# Shaping a minibinder for a head-tail adaptor protein

How can a small helical protein cover an oily surface while accommodating the charges around its rim? That is the problem posed by this site on a head-tail adaptor protein from Alphaproteobacteria, where leucines, valines and phenylalanines lie beside acidic side chains. None of these binders has been made or tested; all structures and binding outcomes are computed.

The target, possibly one domain of the full protein: MSGLLGGDLQEVFGSVFAPLLLDATITKVTLTDDGYGGFTETEQTAAAKGMVEAYSAYTRAQANIPSTDVKLIILQKDVAISPDLDSKITIRGQDYSIQAIEEDPAQAAWTIQGRPTNG

The 92-residue starting binder: SNDEQKQKDLKDFLDFLKFMFRFVRSIVRQNNLDFDEFKKKMSEALEKVLKKIVKIADDLDDPDFTDQVVDEYKELAKDFEDYIDRYIKEQQ

Co-folded model of the target and the binder:
């Protein structure tokens, strides 16, 4: 979906906030037919900027969010791939599986419910 | 139609404004900001949003809708400035 203002808000939002956020990595898995009835997994990675935030107790209760999960907010500006529910986010050396992905109308960021893995 | 797209765009601008002010409060709480630089950048971004809203409203010839968007921006900005003032004073 095309962003509001043809991407102007994504660009400005990203420019203002990227210097204040953490380095993040998006790892996306793609399945390719192997020619034998199965699939080969291919990983793509992209650099991004983001932050880790706790959910409030009110939000956890209202949305039934497990205590393990955190809010990951990832800027879309200059990110080469779009995450999906099978993707992984890495911030501060912690890997997160994606439980939910939302985005604002201007596509300035993804707001992700992240669950720590290998922890 | 062109009018439906413009009204969708204006609604999306309002929703984006609400998202942006919520996002900014989260950043303030994490104390990772140069507040002067941040306020300057947010003012520039909001100015671009307002310019686009005015252009769309001019094409719709709907000044009441334009006034509503501007009023919502002013409310969110006032709420944000009040939040920032309180937060900074509590830090001192």
């Amino acid at each position: 979906m095309s962003g509001l203002l043809g991407g102007d808000l994504q660009e400005v939002f990203g420019s203002v906030f990227a210097p204040l956020l953490l380095d993040a990595t998006i790892t996306k898995v793609t399945l390719t037919d192997d020619g034998y009835g199965g699939f080969t997994e291919t990983e793509q990675t992209a650099a991004a900027k983001g932050m880790v935030e706790a959910y409030s107790a009110y939000t956890r209760a209202q949305a039934n969010i497990p205590s393990t999960d955190v809010k990951l907010i990832i800027l879309q500006k200059d990110v080469a791939i779009s995450p999906d529910l099978d993707s992984k986010i890495t911030i501060r050396g912690q890997d997160y599986s994606i439980q939910a992905i939302e985005e604002d109308p201007a596509q300035a960021a993804w707001t992700i419910q992240g669950r720590p893995t290998n922890g | 139609s062109n009018d439906e797209q413009k009204q969708k765009d204006l609604k999306d601008f309002l929703d984006f404004l609400k998202f942006m002010f919520r996002f900014v409060r989260s950043i303030v709480r994490q104390n990772n900001l140069d507040f002067d630089e941040f306020k300057k950048k947010m003012s520039e971004a909001l100015e671009k949003v307002l310019k686009k809203i005015v252009k769309i409203a001019d094409d719709l010839d709907d000044p009441d809708f334009t006034d509503q968007v501007v009023d919502e921006y002013k409310e969110l900005a006032k709420d944000f400035e009040d939040y920032i003032d309180r937060y900074i004073k509590e830090q001192q």

The binder meets the target with its first two helices. Each round makes replacements in the baseline, the best design so far, and is judged against it.

## F16W and V49T

Binder Phe16, in helix 1, rests against target Leu9, Phe13 and Ala106, while Val49, in helix 2, touches target Leu9. Might the F16W/V49T variant be expected to bind more poorly?

Yes, much poorer binding is expected, and no reliable bound arrangement emerges. Tryptophan may be too large, or threonine too polar beside leucine. The baseline stays.

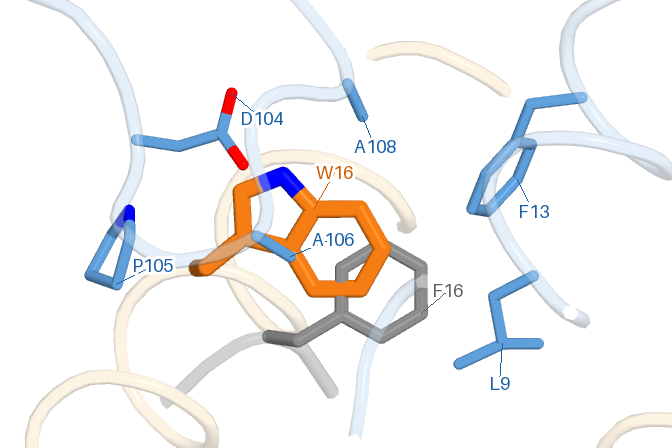
F16W near target Leu9, Phe13 and Ala106, with the old side chain gray, the new one orange and target residues blue. The close-ups each come from a single predicted structure, whose polar contacts are dashed; a bond that most other predictions lack is treated as absent in the text.

## F13L and F23V

In binder helix 1, Phe13 touches target Leu4, Leu5 and Leu9, and Phe23 spans target Phe13, Phe17, Leu21, Met51 and Ile73. Do F13L and F23V weaken or strengthen predicted binding?

They strengthen it, and both enter the baseline. Binder Leu13 keeps target Leu5, and Val23 keeps target Phe13 and Phe17. Binder Met20 now reaches target Phe17, although Arg29 loses its salt bridge to target Glu53. Smaller nonpolar side chains may let the helices settle better, but neither replacement earns the credit alone.

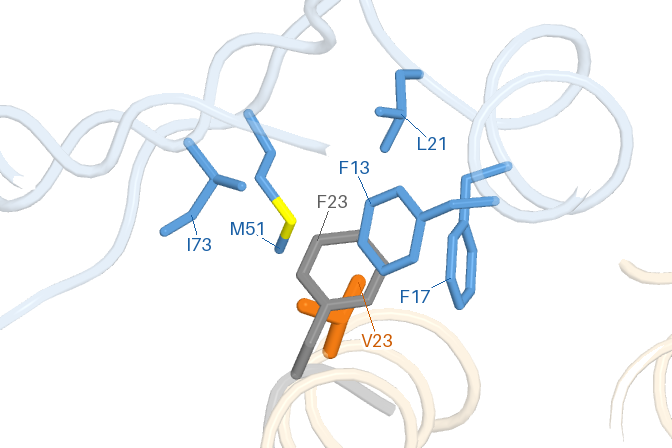
F23V beside target Phe13, Phe17, Leu21, Met51 and Ile73.

## V23I, V24T and K48Y

Binder Val23 meets target Phe13 and Phe17, Val24 meets Phe17, and Lys48, in helix 2, lies along target Leu9 and Val12. With V23I, V24T and K48Y, would you predict a stronger or weaker binder?

Weaker, so the baseline holds. Binder Ile23 adds target Ile73 and Tyr48 hydrogen-bonds to target Asp8, but Thr24 only grazes target Phe17, and binder Lys52 loses its salt bridge to Asp8. Those losses may outweigh the gains.

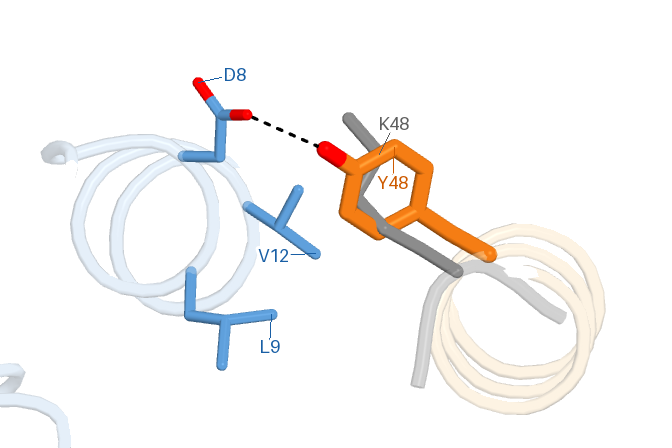
K48Y beside target Asp8, Leu9 and Val12.

## S26A

Binder Ser26, in helix 1, hydrogen-bonds to target Glu53. Might the S26A variant be expected to bind more poorly?

No; binding should be similar, and the baseline keeps serine. Alanine nestles against target Met51 and Glu53, perhaps making up for the lost hydrogen bond.

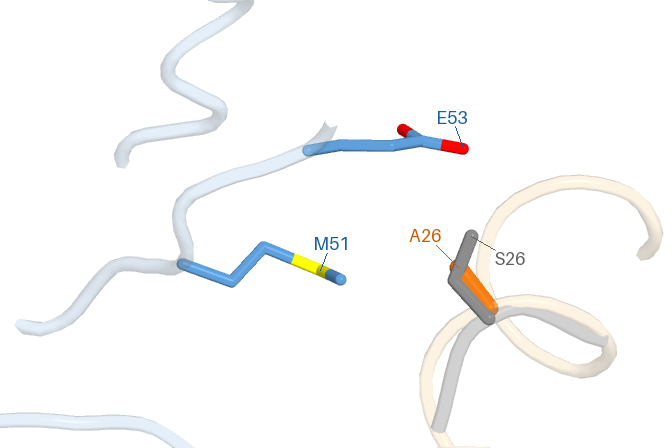
S26A beside target Met51 and Glu53.

## D12N and L13Q

In binder helix 1, Asp12 touches target Pro105 and Leu13 touches target Leu5. Do D12N and L13Q weaken or strengthen modelled binding?

They weaken it greatly and are dropped. The complex cannot be placed with confidence. A polar amide probably suits the target's leucine poorly, though removing the aspartate's charge could also matter.

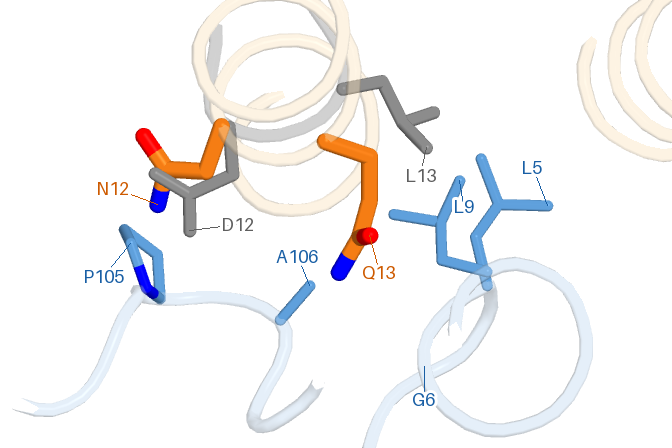
L13Q and D12N near target Leu5, Leu9 and Pro105.

## L13M and V23I

Binder Leu13 contacts target Leu5, and Val23 contacts target Phe13 and Phe17. If L13M and V23I were made, would you predict a stronger or weaker binder?

Much weaker; neither is kept. Binder Met13 still meets target Leu5, while Ile23 trades target Phe13 for Ile73. Binder Phe19 also loses target Phe13, which helix 2 picks up. Longer side chains may disturb the fit, but these contacts hardly explain so large a decline.

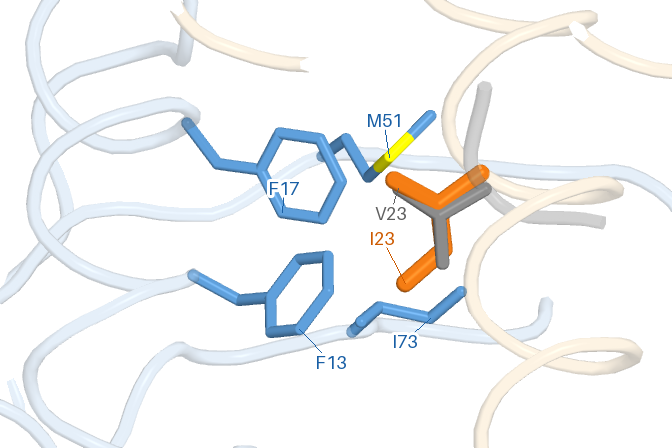
V23I among target Phe13, Phe17, Met51 and Ile73.

## F19H, K41Y and K48R

Binder Phe19, in helix 1, lies against target Phe13, Asp104 and Ala109. In helix 2, Lys41 touches target Val16, and Lys48 target Leu9 and Val12. Might the F19H/K41Y/K48R variant be expected to bind more poorly?

Yes, poorer binding is expected, leaving the baseline unchanged. The binder shifts, His19 hydrogen-bonds to target Glu53, and Tyr41 and Arg48 merely brush the surface. One polar bond seems a poor return for the lost nonpolar contact.

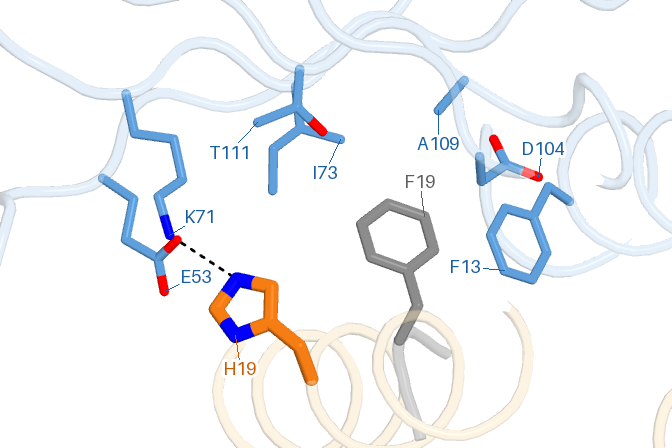
F19H near target Phe13, Glu53, Asp104 and Ala109.

## K41E and K48S

Binder Lys41 leans on target Val16, and Lys48 on target Leu9 and Val12. Do K41E and K48S weaken or strengthen predicted binding?

They weaken it sharply and are discarded. Binder Glu41 still reaches target Val16, but Ser48 scarcely meets Val12, and binder Phe38 and Met42 lose Val16. Serine may be too short to cover this helix, and the added negative charge could contribute.

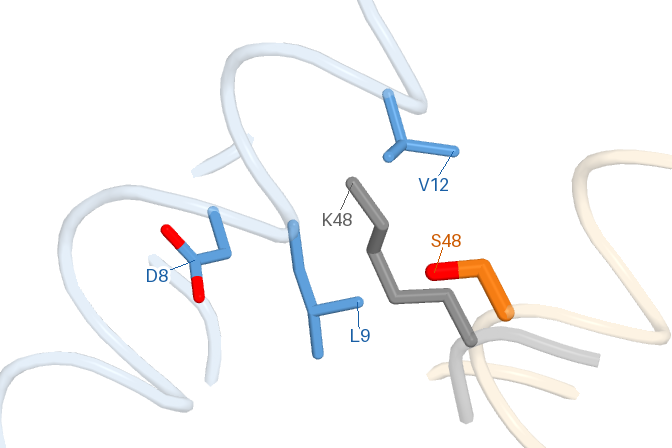
K48S beside target Asp8, Leu9 and Val12.

## F19K, V23I and S26L

Binder Phe19 covers target Phe13, Asp104 and Ala109, Val23 meets target Phe13 and Phe17, and Ser26 bonds to target Glu53. With F19K, V23I and S26L, would you expect a stronger or weaker binder?

Weaker, and the baseline stands. The binder moves, Ile23 ends up against target Met51 and Glu53, and neither Lys19 nor Leu26 finds a lasting partner. Losing the ring at binder position 19 plausibly loosens helix 1.

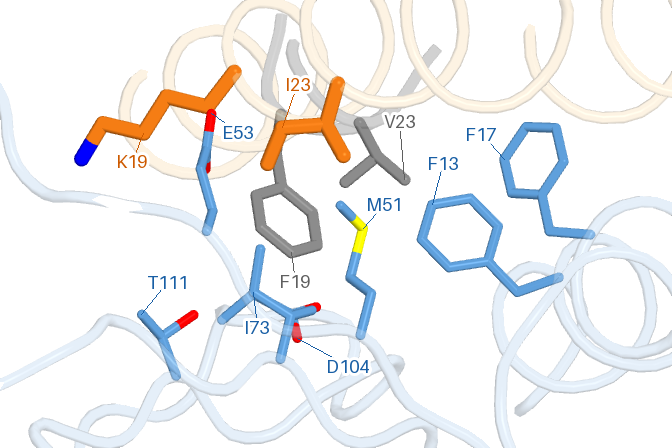
V23I and F19K near target Phe13, Phe17, Met51, Glu53 and Asp104.

## D9E and K52S

Binder Asp9, in helix 1, touches target Leu5. Lys52, in helix 2, forms a salt bridge with target Asp8 and lies against Leu9. Might the D9E/K52S variant be expected to bind more poorly?

Yes, it should, so both are set aside. Binder Glu9 skims target Leu4, and Ser52 touches target Leu5. Serine offers neither lysine's charge nor its long carbon chain, which may explain part of the loss.

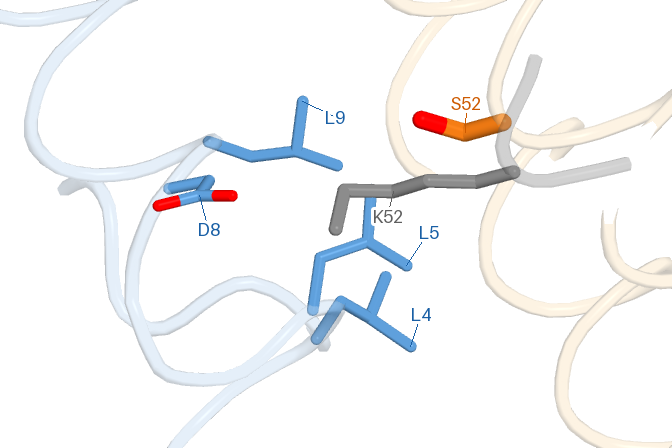
K52S near target Leu4, Leu5, Asp8 and Leu9.

## Q5Y, D12I and F19V

In binder helix 1, Gln5 has no regular partner, Asp12 touches target Pro105, and Phe19 meets target Phe13, Asp104 and Ala109. Do Q5Y, D12I and F19V weaken or strengthen computed binding?

They weaken it severely, yielding no trustworthy complex, and none is retained. Valine may be too small to fill the ring's place, though either accompanying replacement could be responsible.

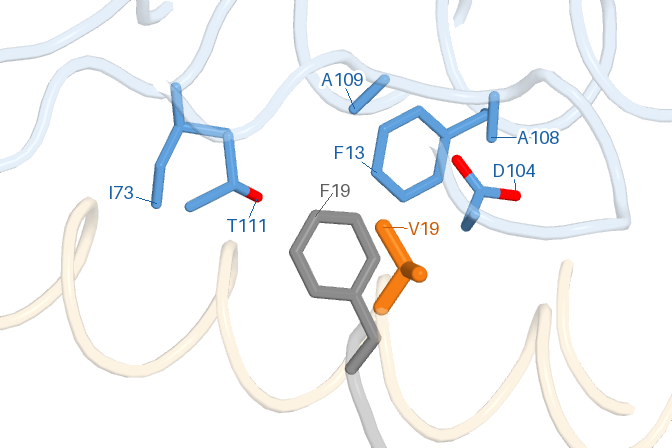
F19V near target Phe13, Asp104 and Ala109.

## N32Q, F38R and K48E

Binder Asn32, in the loop between the helices, makes no persistent target contact. In helix 2, Phe38 touches target Val16, Phe17 and Leu20, and Lys48 target Leu9 and Val12. With N32Q, F38R and K48E, would you predict a stronger or weaker binder?

Stronger, and all three join the baseline. The binder repositions: Gln32 stays free, Arg38 only brushes target Leu20, and Glu48 lies against target Val16. Binder Phe16 gains target Asp104 and Ala108, and Val23 gains target Ile73. The benefit probably comes from the new seating, which cannot be assigned to any one replacement.

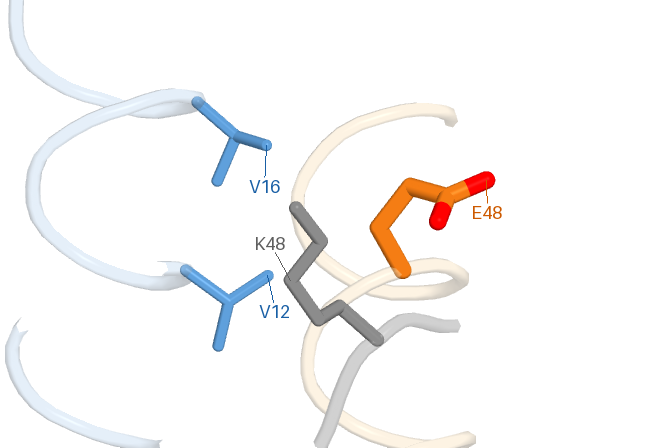
K48E beside target Val12 and Val16, with the old binder laid onto the new pose.

## S26A

In the repositioned baseline, binder Ser26 touches target Met51 and hydrogen-bonds to Glu53. Might the S26A variant be expected to bind more poorly?

No; it should bind better, and alanine is carried forward. It contacts both target residues without a hydrogen bond. Alanine favors helices and suits methionine's nonpolar surface. Since the same replacement made little difference earlier, its value apparently depends on how the binder sits.

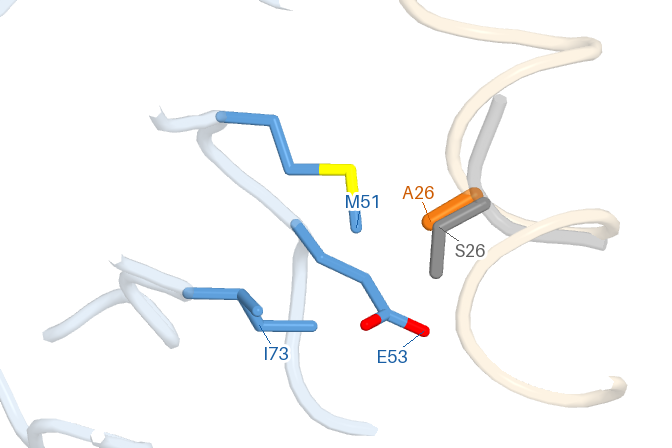
S26A near target Met51, Glu53 and Ile73.

## D9E and E48L

Binder Asp9 now hydrogen-bonds to target Ser2, and Glu48 rests against target Val16. Do D9E and E48L weaken or strengthen predicted binding?

They weaken it greatly, and the baseline remains. Binder Glu9 touches target Leu4 instead, Leu48 moves to target Asp8 and Leu9, and binder Phe16 loses target Asp104 and Ala108. The pair seems to undo part of the improved seating.

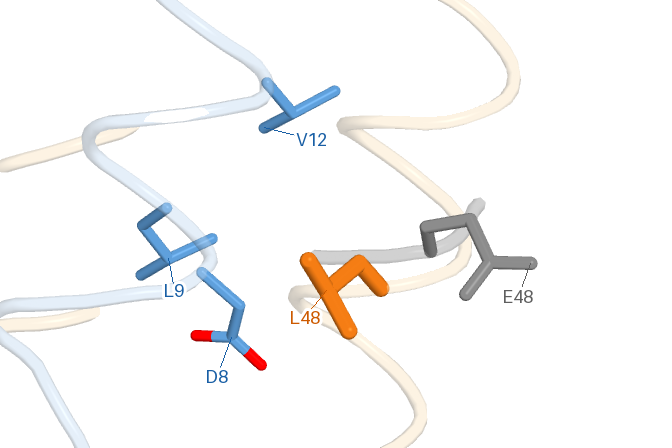
E48L near target Asp8, Leu9 and Val12, with the old binder laid onto the new pose.

## Q5D, K41L and I53Y

Binder Gln5 grazes target Ser2. In helix 2, Lys41 contacts target Leu20 and Ile53 just reaches target Leu9. With Q5D, K41L and I53Y, would you expect a stronger or weaker binder?

Far weaker, so none is adopted. Binder Asp5 has no stable partner, Leu41 keeps target Leu20, Tyr53 presses against target Leu9, and binder Val49 loses target Phe13. Tyrosine's bulk might displace helix 2, but the contacts give no clear cause.

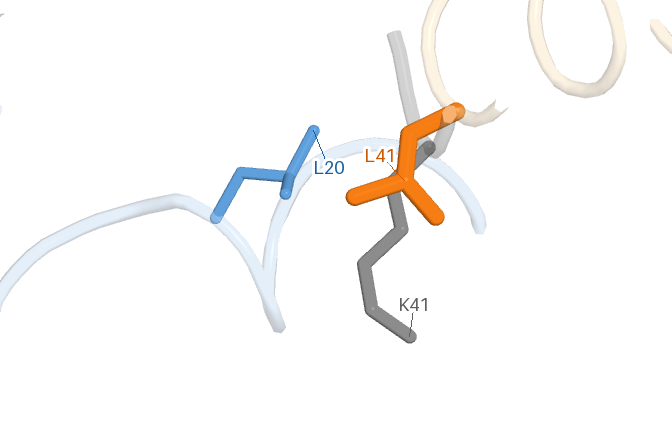
K41L beside target Leu20.

## D9E

Binder Asp9 hydrogen-bonds to target Ser2. Might the D9E variant be expected to bind more poorly?

Yes, poorer binding is expected, and aspartate stays. Glutamate makes no lasting contact, and a regained salt bridge between binder Arg29 and target Glu53 does not compensate. With charge unchanged, the extra length is the likely problem. D9E may therefore have contributed to both earlier declines that included it.

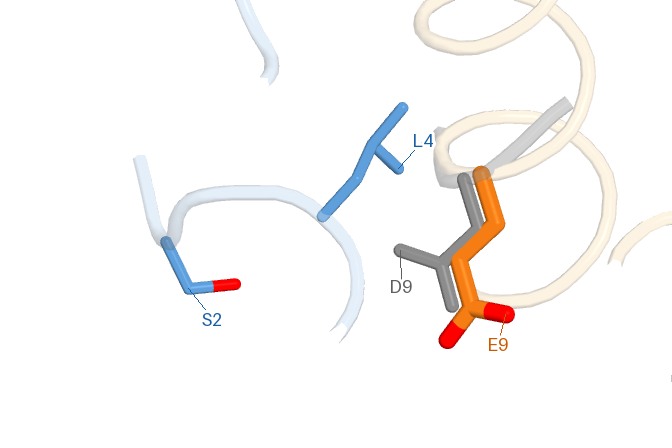
D9E near target Ser2 and Leu4.

## What this target wants

The best design carries F13L, F23V, S26A, N32Q, F38R and K48E. It has a confidently modelled interface and is predicted to bind far better than the starting binder.

Its sequence: SNDEQKQKDLKDLLDFLKFMFRVVRAIVRQNQLDFDERKKKMSEALEEVLKKIVKIADDLDDPDFTDQVVDEYKELAKDFEDYIDRYIKEQQ

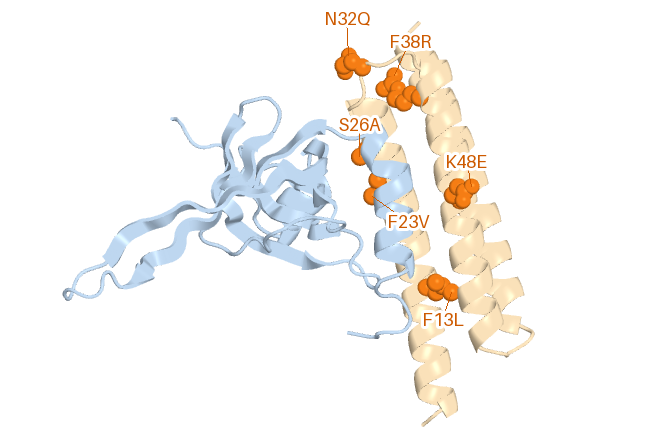
The final complex, with the target pale blue, the binder pale orange and side chains that differ from the start as orange spheres.

The predictions favor a nonpolar face on binder helix 1. Phe16 and Phe19 supply rings against the target loop around Asp104, while Met20, Val23, Val24 and Ile27 cover target Phe13, Phe17 and their neighbors. Moderate size suits binder Leu13 and Val23, and small Ala26 suits target Met51 in the final arrangement. At the rim, binder Asp9 offers a short hydrogen-bonding side chain to target Ser2, and Gln30 bonds to the backbone of target Val52.

On binder helix 2, the predictions favor small nonpolar Ala45 and Val49 against the target's helical surface, flanked by long, charged Lys41, Glu48 and Lys52.

They disfavor lengthening binder Asp9. Replacing binder Asp12, Phe16, Phe19 or Lys41, or putting isoleucine at position 23, also accompanies weaker predicted binding, though always alongside other changes. Overall, the predictions favor side chains that fit together over added bulk or any single extra polar bond.